# Design review: a minibinder against a DUF3303 domain-containing protein

The target is a bacterial DUF3303 domain-containing protein.

Target sequence: MLRRRVVSRCRFPALMLPRSGSDVSFTKENNMKFLVAYSSAPNVREEGYKAFAQMSDADDAADHPGVTLIGRWHNLGQGSGLAICESDDAAAVHAWAFNWNKILDVEIAPVLDDDECRTLVKGKLGL

Starting binder sequence: GAMPFGDLFVLMLEESDRRTEAFIRAEGLDEGDEEDRRRVAAKASERWSEILARSLPNWRKALQ

Here is the predicted structure of the unmutated complex.
């Protein structure tokens, strides 16, 4: 066999999680935003991108039930990319990542947009 | 219902690998030989396109 199935490590920084306590709702329906970053080994990139190029948005949405994609960007030269998505269920985001985990390294982190960040920081600092 | 596409993708890669091994054996190819490696790679690329053309529509149908 000329092809190896090797999962590359994700190079994104370690996750920073909010501390427990009173969670201030920043979403319309308690949705949280997540950074989802993938990387693939070189030996599966062409196969993966050939499949992705032929998938519709509906095909893609069916692969991550309970998760709404805000945007996704691909770094084709490294076989990596990142997405920003929304979900009210962190387990749905992890389930999506787990489906791909045999061939992709996937990093997941909760994140805030600009308005959420401004609101949190102003509240915390009395501004 | 239908399996997640990530799970199907892995099964498709496994099928492709099995068929590649069968091709090498049936043709008596030597993976140490550069021309034989090129033949294997070309066949694998063609095979992946065939597997994908069959599997993606079937997966879509199973979602309904």
């Amino acid at each position: 066999m000329l092809r190896r199935r090797v999962v590359s490590r994700c190079r994104f920084p370690a996750l920073m999680l909010p501390r427990s306590g009173s969670d201030v709702s920043f979403t319309k329906e308690n949705n949280m935003k997540f950074l989802v970053a993938y990387s693939s080994a070189p030996n599966v990139r062409e196969e993966g991108y050939k499949a992705f190029a032929q998938m519709s948005d509906a095909d893609d949405a069916a692969d991550h039930p309970g998760v709404t994609l805000i945007g996704r960007w691909h770094n084709l030269g490294q076989g990596s990319g990142l997405a920003i998505c929304e979900s009210d269920d962190a387990a749905a985001v992890h389930a999506w990542a787990f489906n791909w985990n045999k061939i992709l390294d996937v990093e997941i982190a909760p994140v805030l947009d600009d308005d959420e960040c401004r609101t949190l920081v102003k509240g915390k600092l009395g501004l | 219902g239908a399996m997640p596409f990530g799970d199907l993708f892995v099964l498709m890669l496994e099928e492709s690998d099995r068929r590649t091994e069968a091709f090498i054996r049936a043709e008596g190819l030597d993976e140490g030989d550069e021309e034989d490696r090129r033949r294997v790679a070309a066949k694998a690329s063609e095979r992946w396109s065939e597997i994908l053309a069959r599997s993606l529509p079937n997966w879509r149908k199973a979602l309904q």

All structures and binding outcomes here are computational predictions, not measurements.

## Helix 2 and the loop before it

With A42E, the binder is predicted to grip the target far more loosely than the parent sequence does. Ala42, in the binder's second helix, makes no stable target contact, and the glutamate variant has no reliable bound structure. The contacts do not explain the loss.

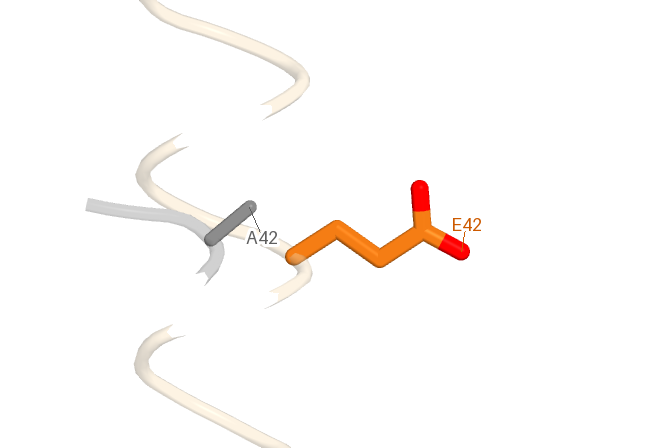
A42E in close-up, with the old side chain in gray and the new one in orange; target residues, blue in these views, are too distant to appear. These views use one predicted model apiece and draw its polar contacts as dashes; the text goes by what most predictions agree on, which may be fewer bonds.

The model says E31L greatly weakens the interface. The binder's loop residue Glu31 lies against target Met1 and Leu2 and hydrogen-bonds to their backbone. A leucine side chain cannot make such bonds, which may be why the variant finds no dependable placement.

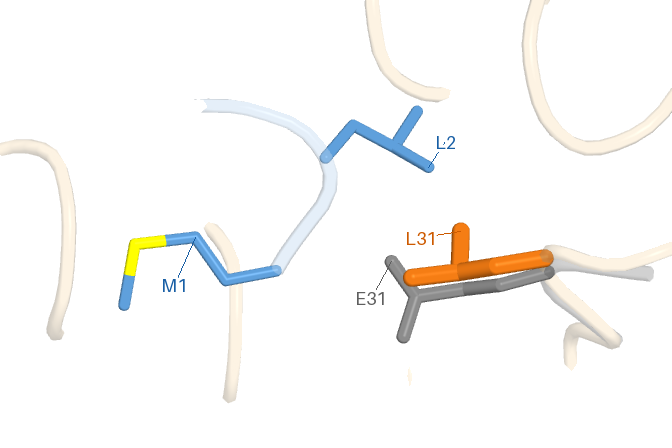
E31L overlaid on the parent's pose, beside target Met1 and Leu2.

For E34P with S49D, both in helix 2, predicted binding shows a large loss relative to the parent sequence. Binder Glu34 has no lasting target contact, and Ser49 only grazes target Lys50. The modelled complex is too uncertain to show what either replacement does.

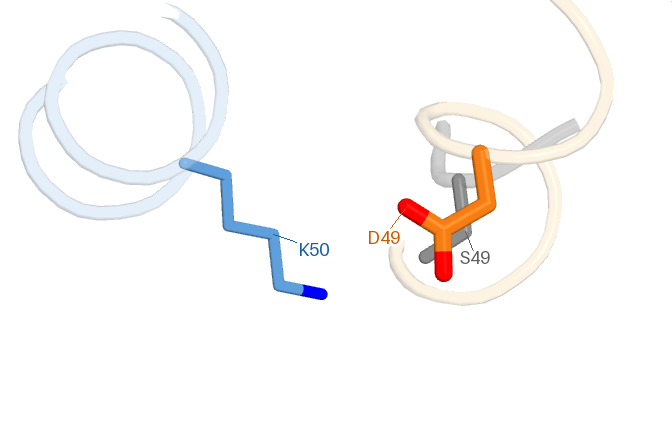
S49D overlaid on the parent's pose, beside target Lys50.

## Helix 1 and the helix 2 contact face

Once G6A is made, the binder is expected to hold the target far more loosely. Gly6, in the binder's first helix, brushes target Asp63, Asn99 and Trp100. Alanine adds just a methyl group, yet in this background the model cannot place the binder with confidence.

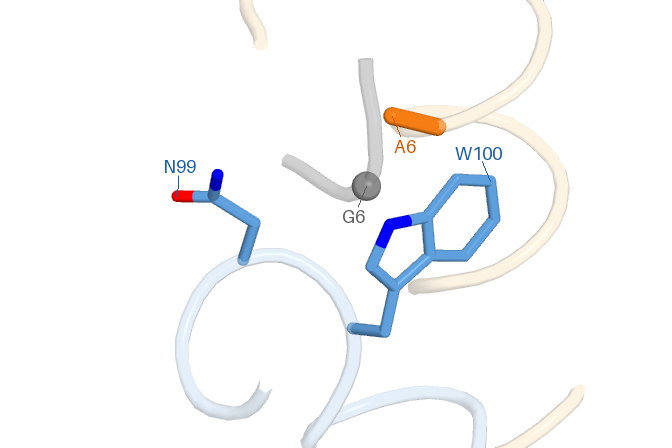
G6A with target Asn99 and Trp100.

In the model, E14W with S45M sharply weakens the interface, leaving no trustworthy pose. Binder Glu14, in helix 1, has no stable target contact, while Ser45, in helix 2, hydrogen-bonds to target Lys50. Methionine lacks the hydroxyl for that bond, but the bulky tryptophan could also be responsible.

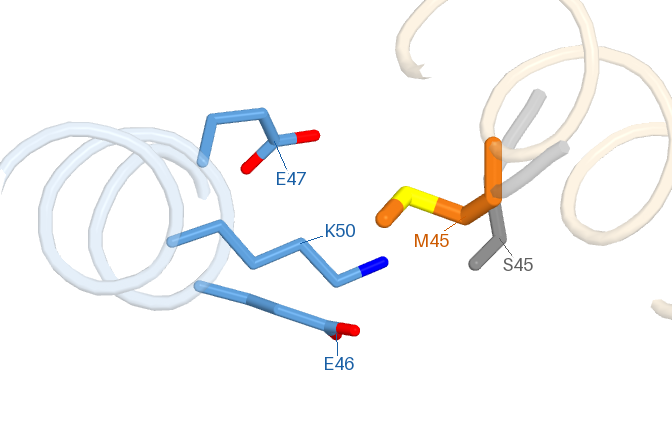
S45M overlaid on the parent's pose, near target Glu46, Glu47 and Lys50.

Combining G6A and S49D gives a large loss in predicted binding. Both mutations enlarge binder residues that only skim the target, near Trp100 and Lys50 respectively, and no reliable complex emerges. G6A alone fares similarly, so this says little about the aspartate.

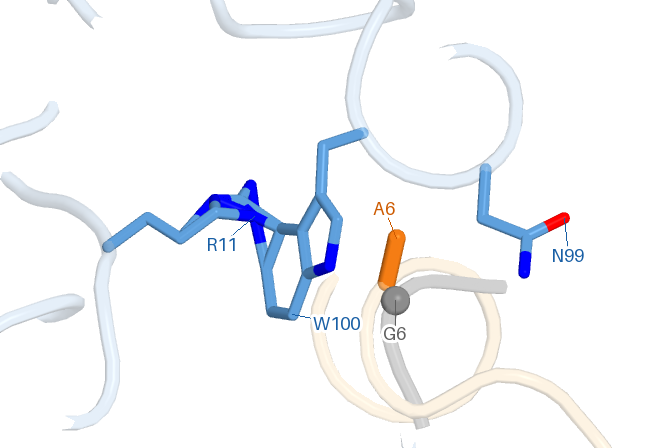
G6A with target Arg11, Asn99 and Trp100.

With E14D and L56V, the predicted grip is far looser than the parent's, and the binding position is uncertain. Binder Leu56, in helix 2, rests on target Gln54 and Met55. Valine is shorter and less suited to a helix, so it may lose that packing, although the change at Glu14 cannot be ruled out.

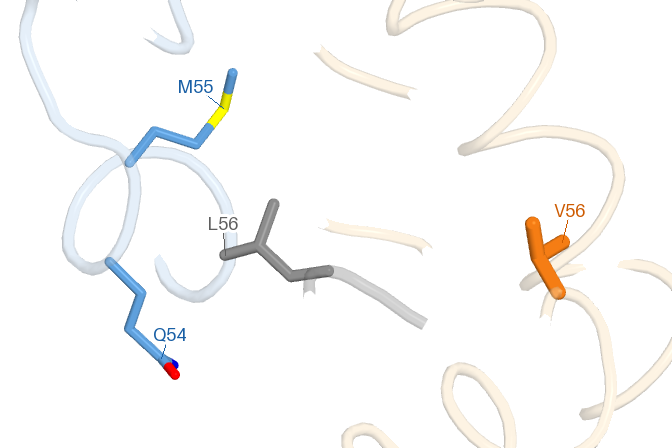
L56V overlaid on the parent's pose, beside target Gln54 and Met55.

The model finds that L56F alone greatly weakens the interface. The leucine's packing on target Gln54 and Met55 gives way to an unresolved binding mode. Together with the valine variant, this suggests that the site wants leucine's shape as well as its hydrophobicity.

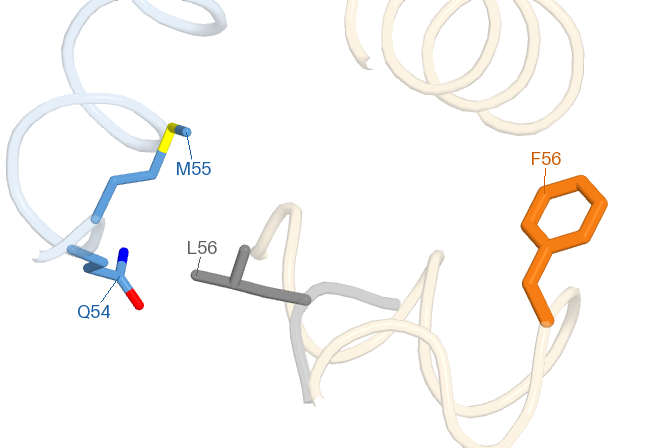
L56F overlaid on the parent's pose, beside target Gln54 and Met55.

For R47I, the computed result is a gain in binding, and this variant becomes the parent sequence. Neither arginine nor isoleucine at this helix 2 position makes steady contact with the target, and binder Phe5 actually loses its packing on target Asp63. The contacts do not account for the gain; an effect on the binder's own fold is possible.

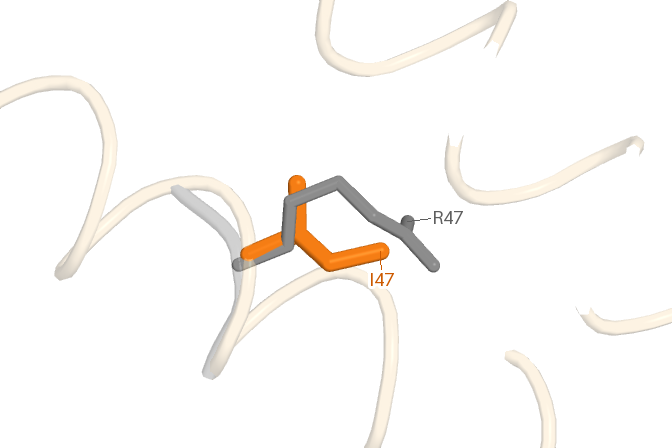
R47I, with no target residue near enough to be drawn.

## The hydrophobic center and its edges

Once L13F is made, the binder is predicted to grip far more loosely than the new parent does. Binder Leu13, in helix 1, lies against target Glu47. A rigid aromatic ring may be too large there, though the variant's pose is too uncertain to confirm a clash.

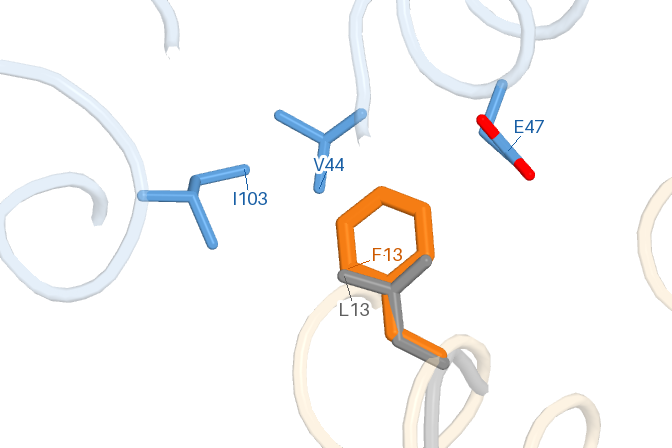
L13F overlaid on the parent's pose, near target Val44, Glu47 and Ile103.

The model says F9L severely weakens the interface. Binder Phe9, in helix 1, nestles among target Glu47, Gly48, Trp100 and Ile103, and with leucine no convincing complex forms. The broad ring probably fills space that a smaller aliphatic side chain leaves empty.

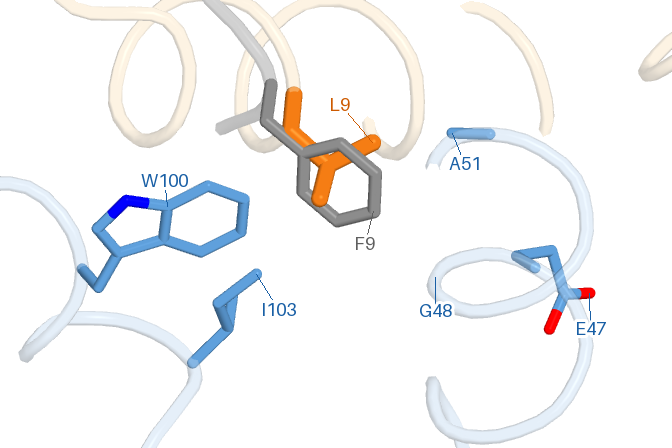
F9L among target Glu47, Gly48, Ala51, Trp100 and Ile103.

For G6A with N58A, predicted binding improves on the parent sequence, and both mutations are carried forward. Where binder Gly6 makes only glancing contact, Ala6 now sits against target Asn99 and Trp100. Position 58, in helix 2, has no stable target contact before or after. The added methyl and alanine's preference for helices are plausible benefits. However, G6A loses heavily in the starting sequence, so any value it has appears to depend on R47I, N58A or both.

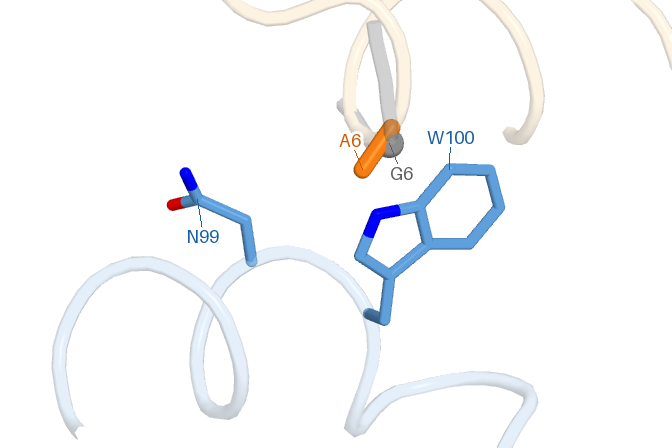
G6A with target Asn99 and Trp100.

With L52T and L63F, both in helix 2, the modelled grip is far looser and no pose is dependable. Binder Leu52 covers target Lys50, Ala51 and Gln54, while Leu63 rests on target Ala62. Threonine makes the first site smaller and more polar, and phenylalanine adds bulk at the second; either could cause the loss.

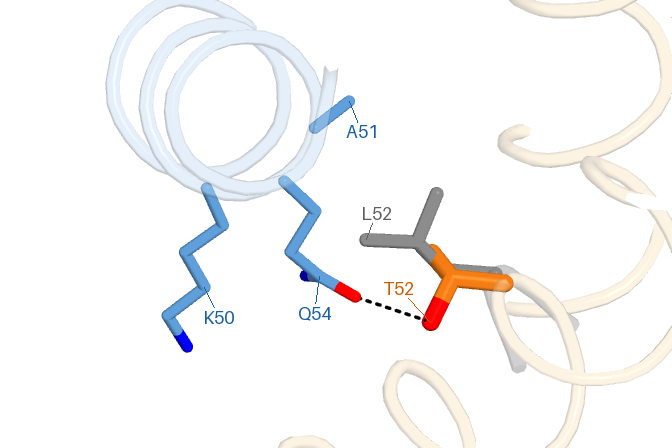
L52T near target Lys50, Ala51 and Gln54.

According to the model, V10S weakens the interface. Binder Val10, in helix 1, packs against target Lys102, whereas serine only brushes Lys102 and Ile103. Lysine has a long hydrocarbon stem, which probably suits a nonpolar neighbor better than a small hydroxyl.

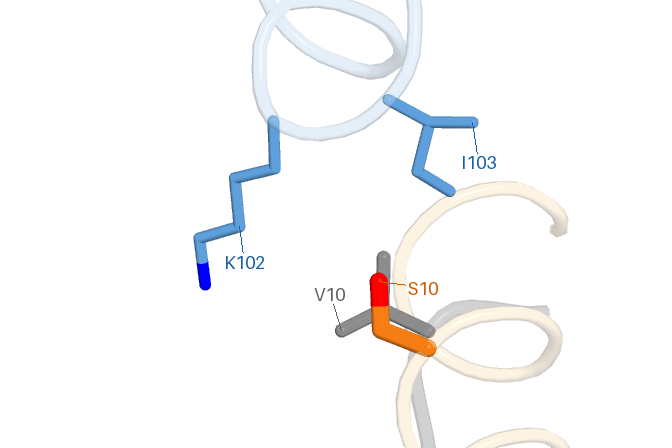
V10S near target Lys102 and Ile103.

On the current parent, E34P with S49D gives a gain in predicted binding, and both are kept. Binder Asp49 forms a salt bridge with target Lys50, which serine only grazes, and Ala6 gains a backbone hydrogen bond to target Asp63. Pro34 makes no steady target contact but may stiffen the start of helix 2. The charge pairing is an appealing explanation, though no variant isolates it. This same pair loses heavily in the starting sequence, so the background matters.

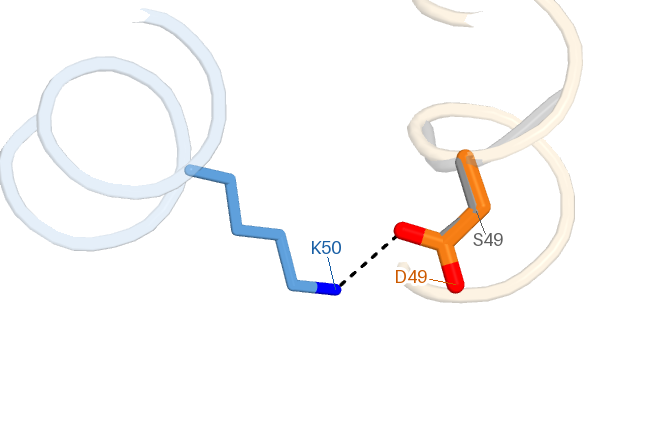
S49D beside target Lys50.

## The aromatic contacts

Once F5Y and W48D are made, the binder is expected to grip far more loosely, with no reliable bound structure. Binder Phe5, in helix 1, packs against target Ala51, Met55, Asp63 and Trp100, and its backbone hydrogen-bonds to Asp63. Binder Trp48, in helix 2, lies on target Glu47 and Lys50 and hydrogen-bonds to the Glu47 backbone. Tyrosine may bury a hydroxyl, while aspartate removes the indole and puts negative charge near Glu47. Their effects cannot be separated.

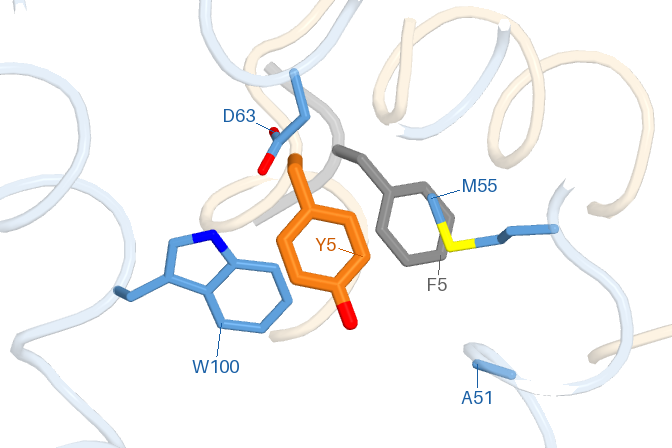
F5Y overlaid on the parent's pose, among target Ala51, Met55, Asp63 and Trp100.

The model says P4A with F5I weakens the interface. In the binder's opening loop, Pro4 rests on target Asn99, which alanine hardly reaches. Ile5 retains packing on target Asp63 but loses Ala51, Met55 and Trp100, and the backbone hydrogen bonds from binder positions 5 and 6 to Asp63 disappear. Isoleucine seems unable to span the pocket, though losing the proline may contribute.

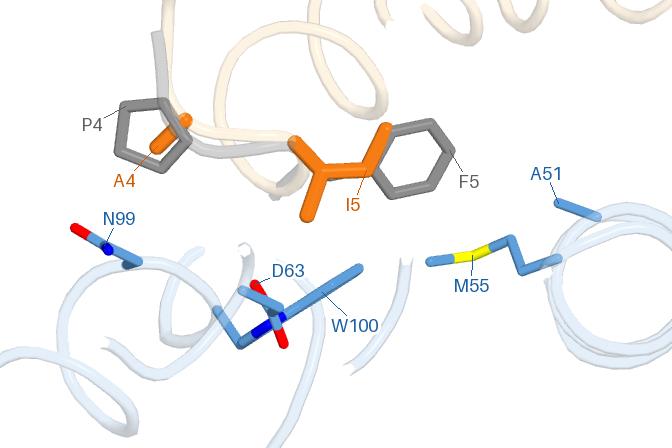
P4A and F5I near target Ala51, Met55, Asp63, Asn99 and Trp100.

For F5L with F9V, the result is a large loss in predicted binding, and the binder shifts on the target. Binder Leu5 still meets target Met55, Asp63 and Trp100 but loses Ala51 and the hydrogen bond to Asp63. Val9 keeps only Trp100, giving up Glu47, Gly48, Ala51 and Ile103. The binder's Pro4 and Leu52 also lose their packing on target Asn99 and Gln54 respectively, and Ala6 its bond to Asp63. The paired rings likely help position the whole binder.

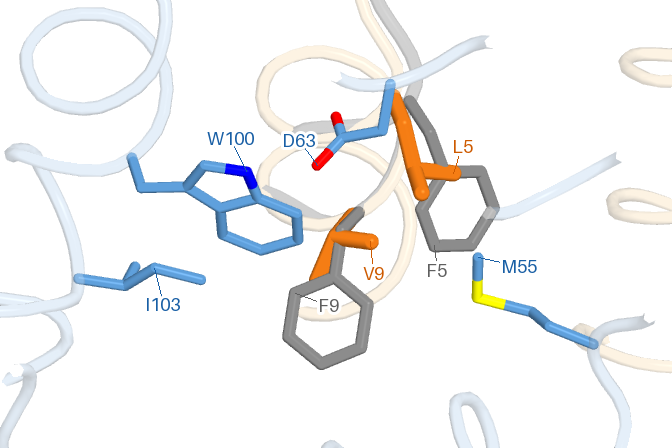
F5L and F9V, with the parent laid onto the new pose, near target Met55, Asp63, Trp100 and Ile103.

With L56I and W59K, the predicted grip is far looser than the parent's. Binder Ile56 contacts target Ala51 instead of Gln54 and Met55. Binder Trp59, also in helix 2, lies across target Asp59 and Ala62, but lysine makes no stable contact despite the nearby acid. Binder Leu52 loses target Gln54, Arg60 loses its packing on target Asp59, and Ala6 loses its bond to target Asp63. Both mutations may loosen this end of the interface.

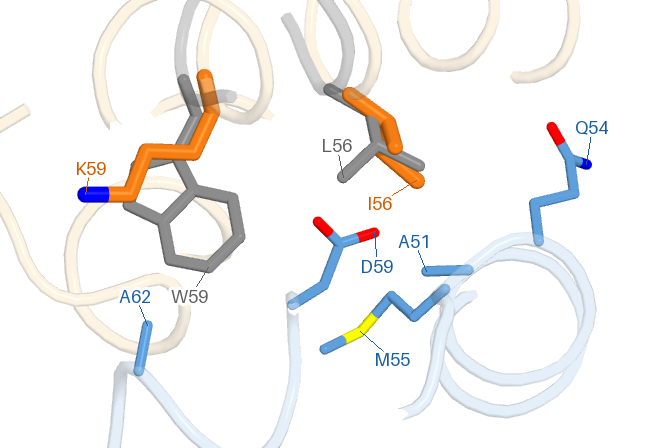
L56I and W59K near target Ala51, Gln54, Met55, Asp59 and Ala62.

## The resulting design

The best design carries G6A, E34P, R47I, S49D and N58A. Its modelled interface is confident, and its predicted binding is far better than that of the starting sequence.

Final binder sequence: GAMPFADLFVLMLEESDRRTEAFIRAEGLDEGDPEDRRRVAAKASEIWDEILARSLPAWRKALQ

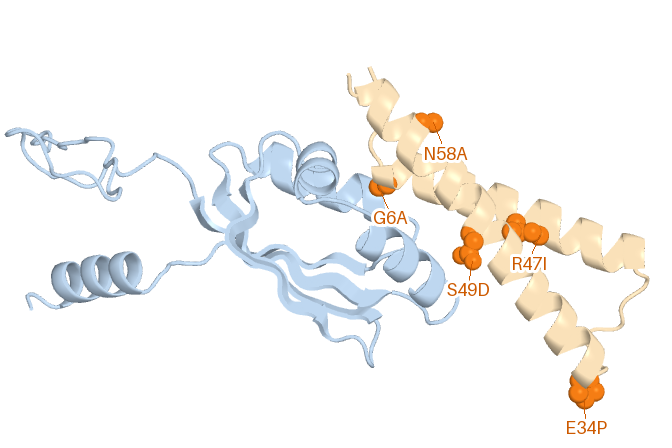
The final complex, with the target in pale blue, the binder in pale orange and the side chains that differ from the start as orange spheres.

## What the target wants

The predictions favor phenylalanine at binder positions 5 and 9, covering the hydrophobic patch formed by target Ala51, Met55, Trp100 and Ile103. Every variant replacing either ring fares worse, although only F9L is tested alone. Around them, the model favors Pro4 and Ala6 by target Asn99, nonpolar Val10 against target Lys102, and Leu13 among target Val44, Glu47 and Ile103. The binder's backbone at positions 5 and 6 hydrogen-bonds to target Asp63.

Along helix 2, the favored design lays Trp48, Leu52, Leu56, Trp59 and Leu63 across the target from Glu47 to Ala62. Polar partners complete that face: binder Ser45 and Asp49 engage target Lys50, and Arg60 pairs with target Asp59 and bonds to the Gln54 backbone. The starting contacts with target Met1, Leu2 and Arg3 are absent from the final model, so they appear less central.

The predictions argue against shrinking the aromatic residues, putting phenylalanine at binder positions 13 or 56, and trading nonpolar packing for small polar or charged side chains. They also favor judging mutations in context: positions away from the target can matter, and G6A and the E34P and S49D pair appear in improved variants only after other positions have changed.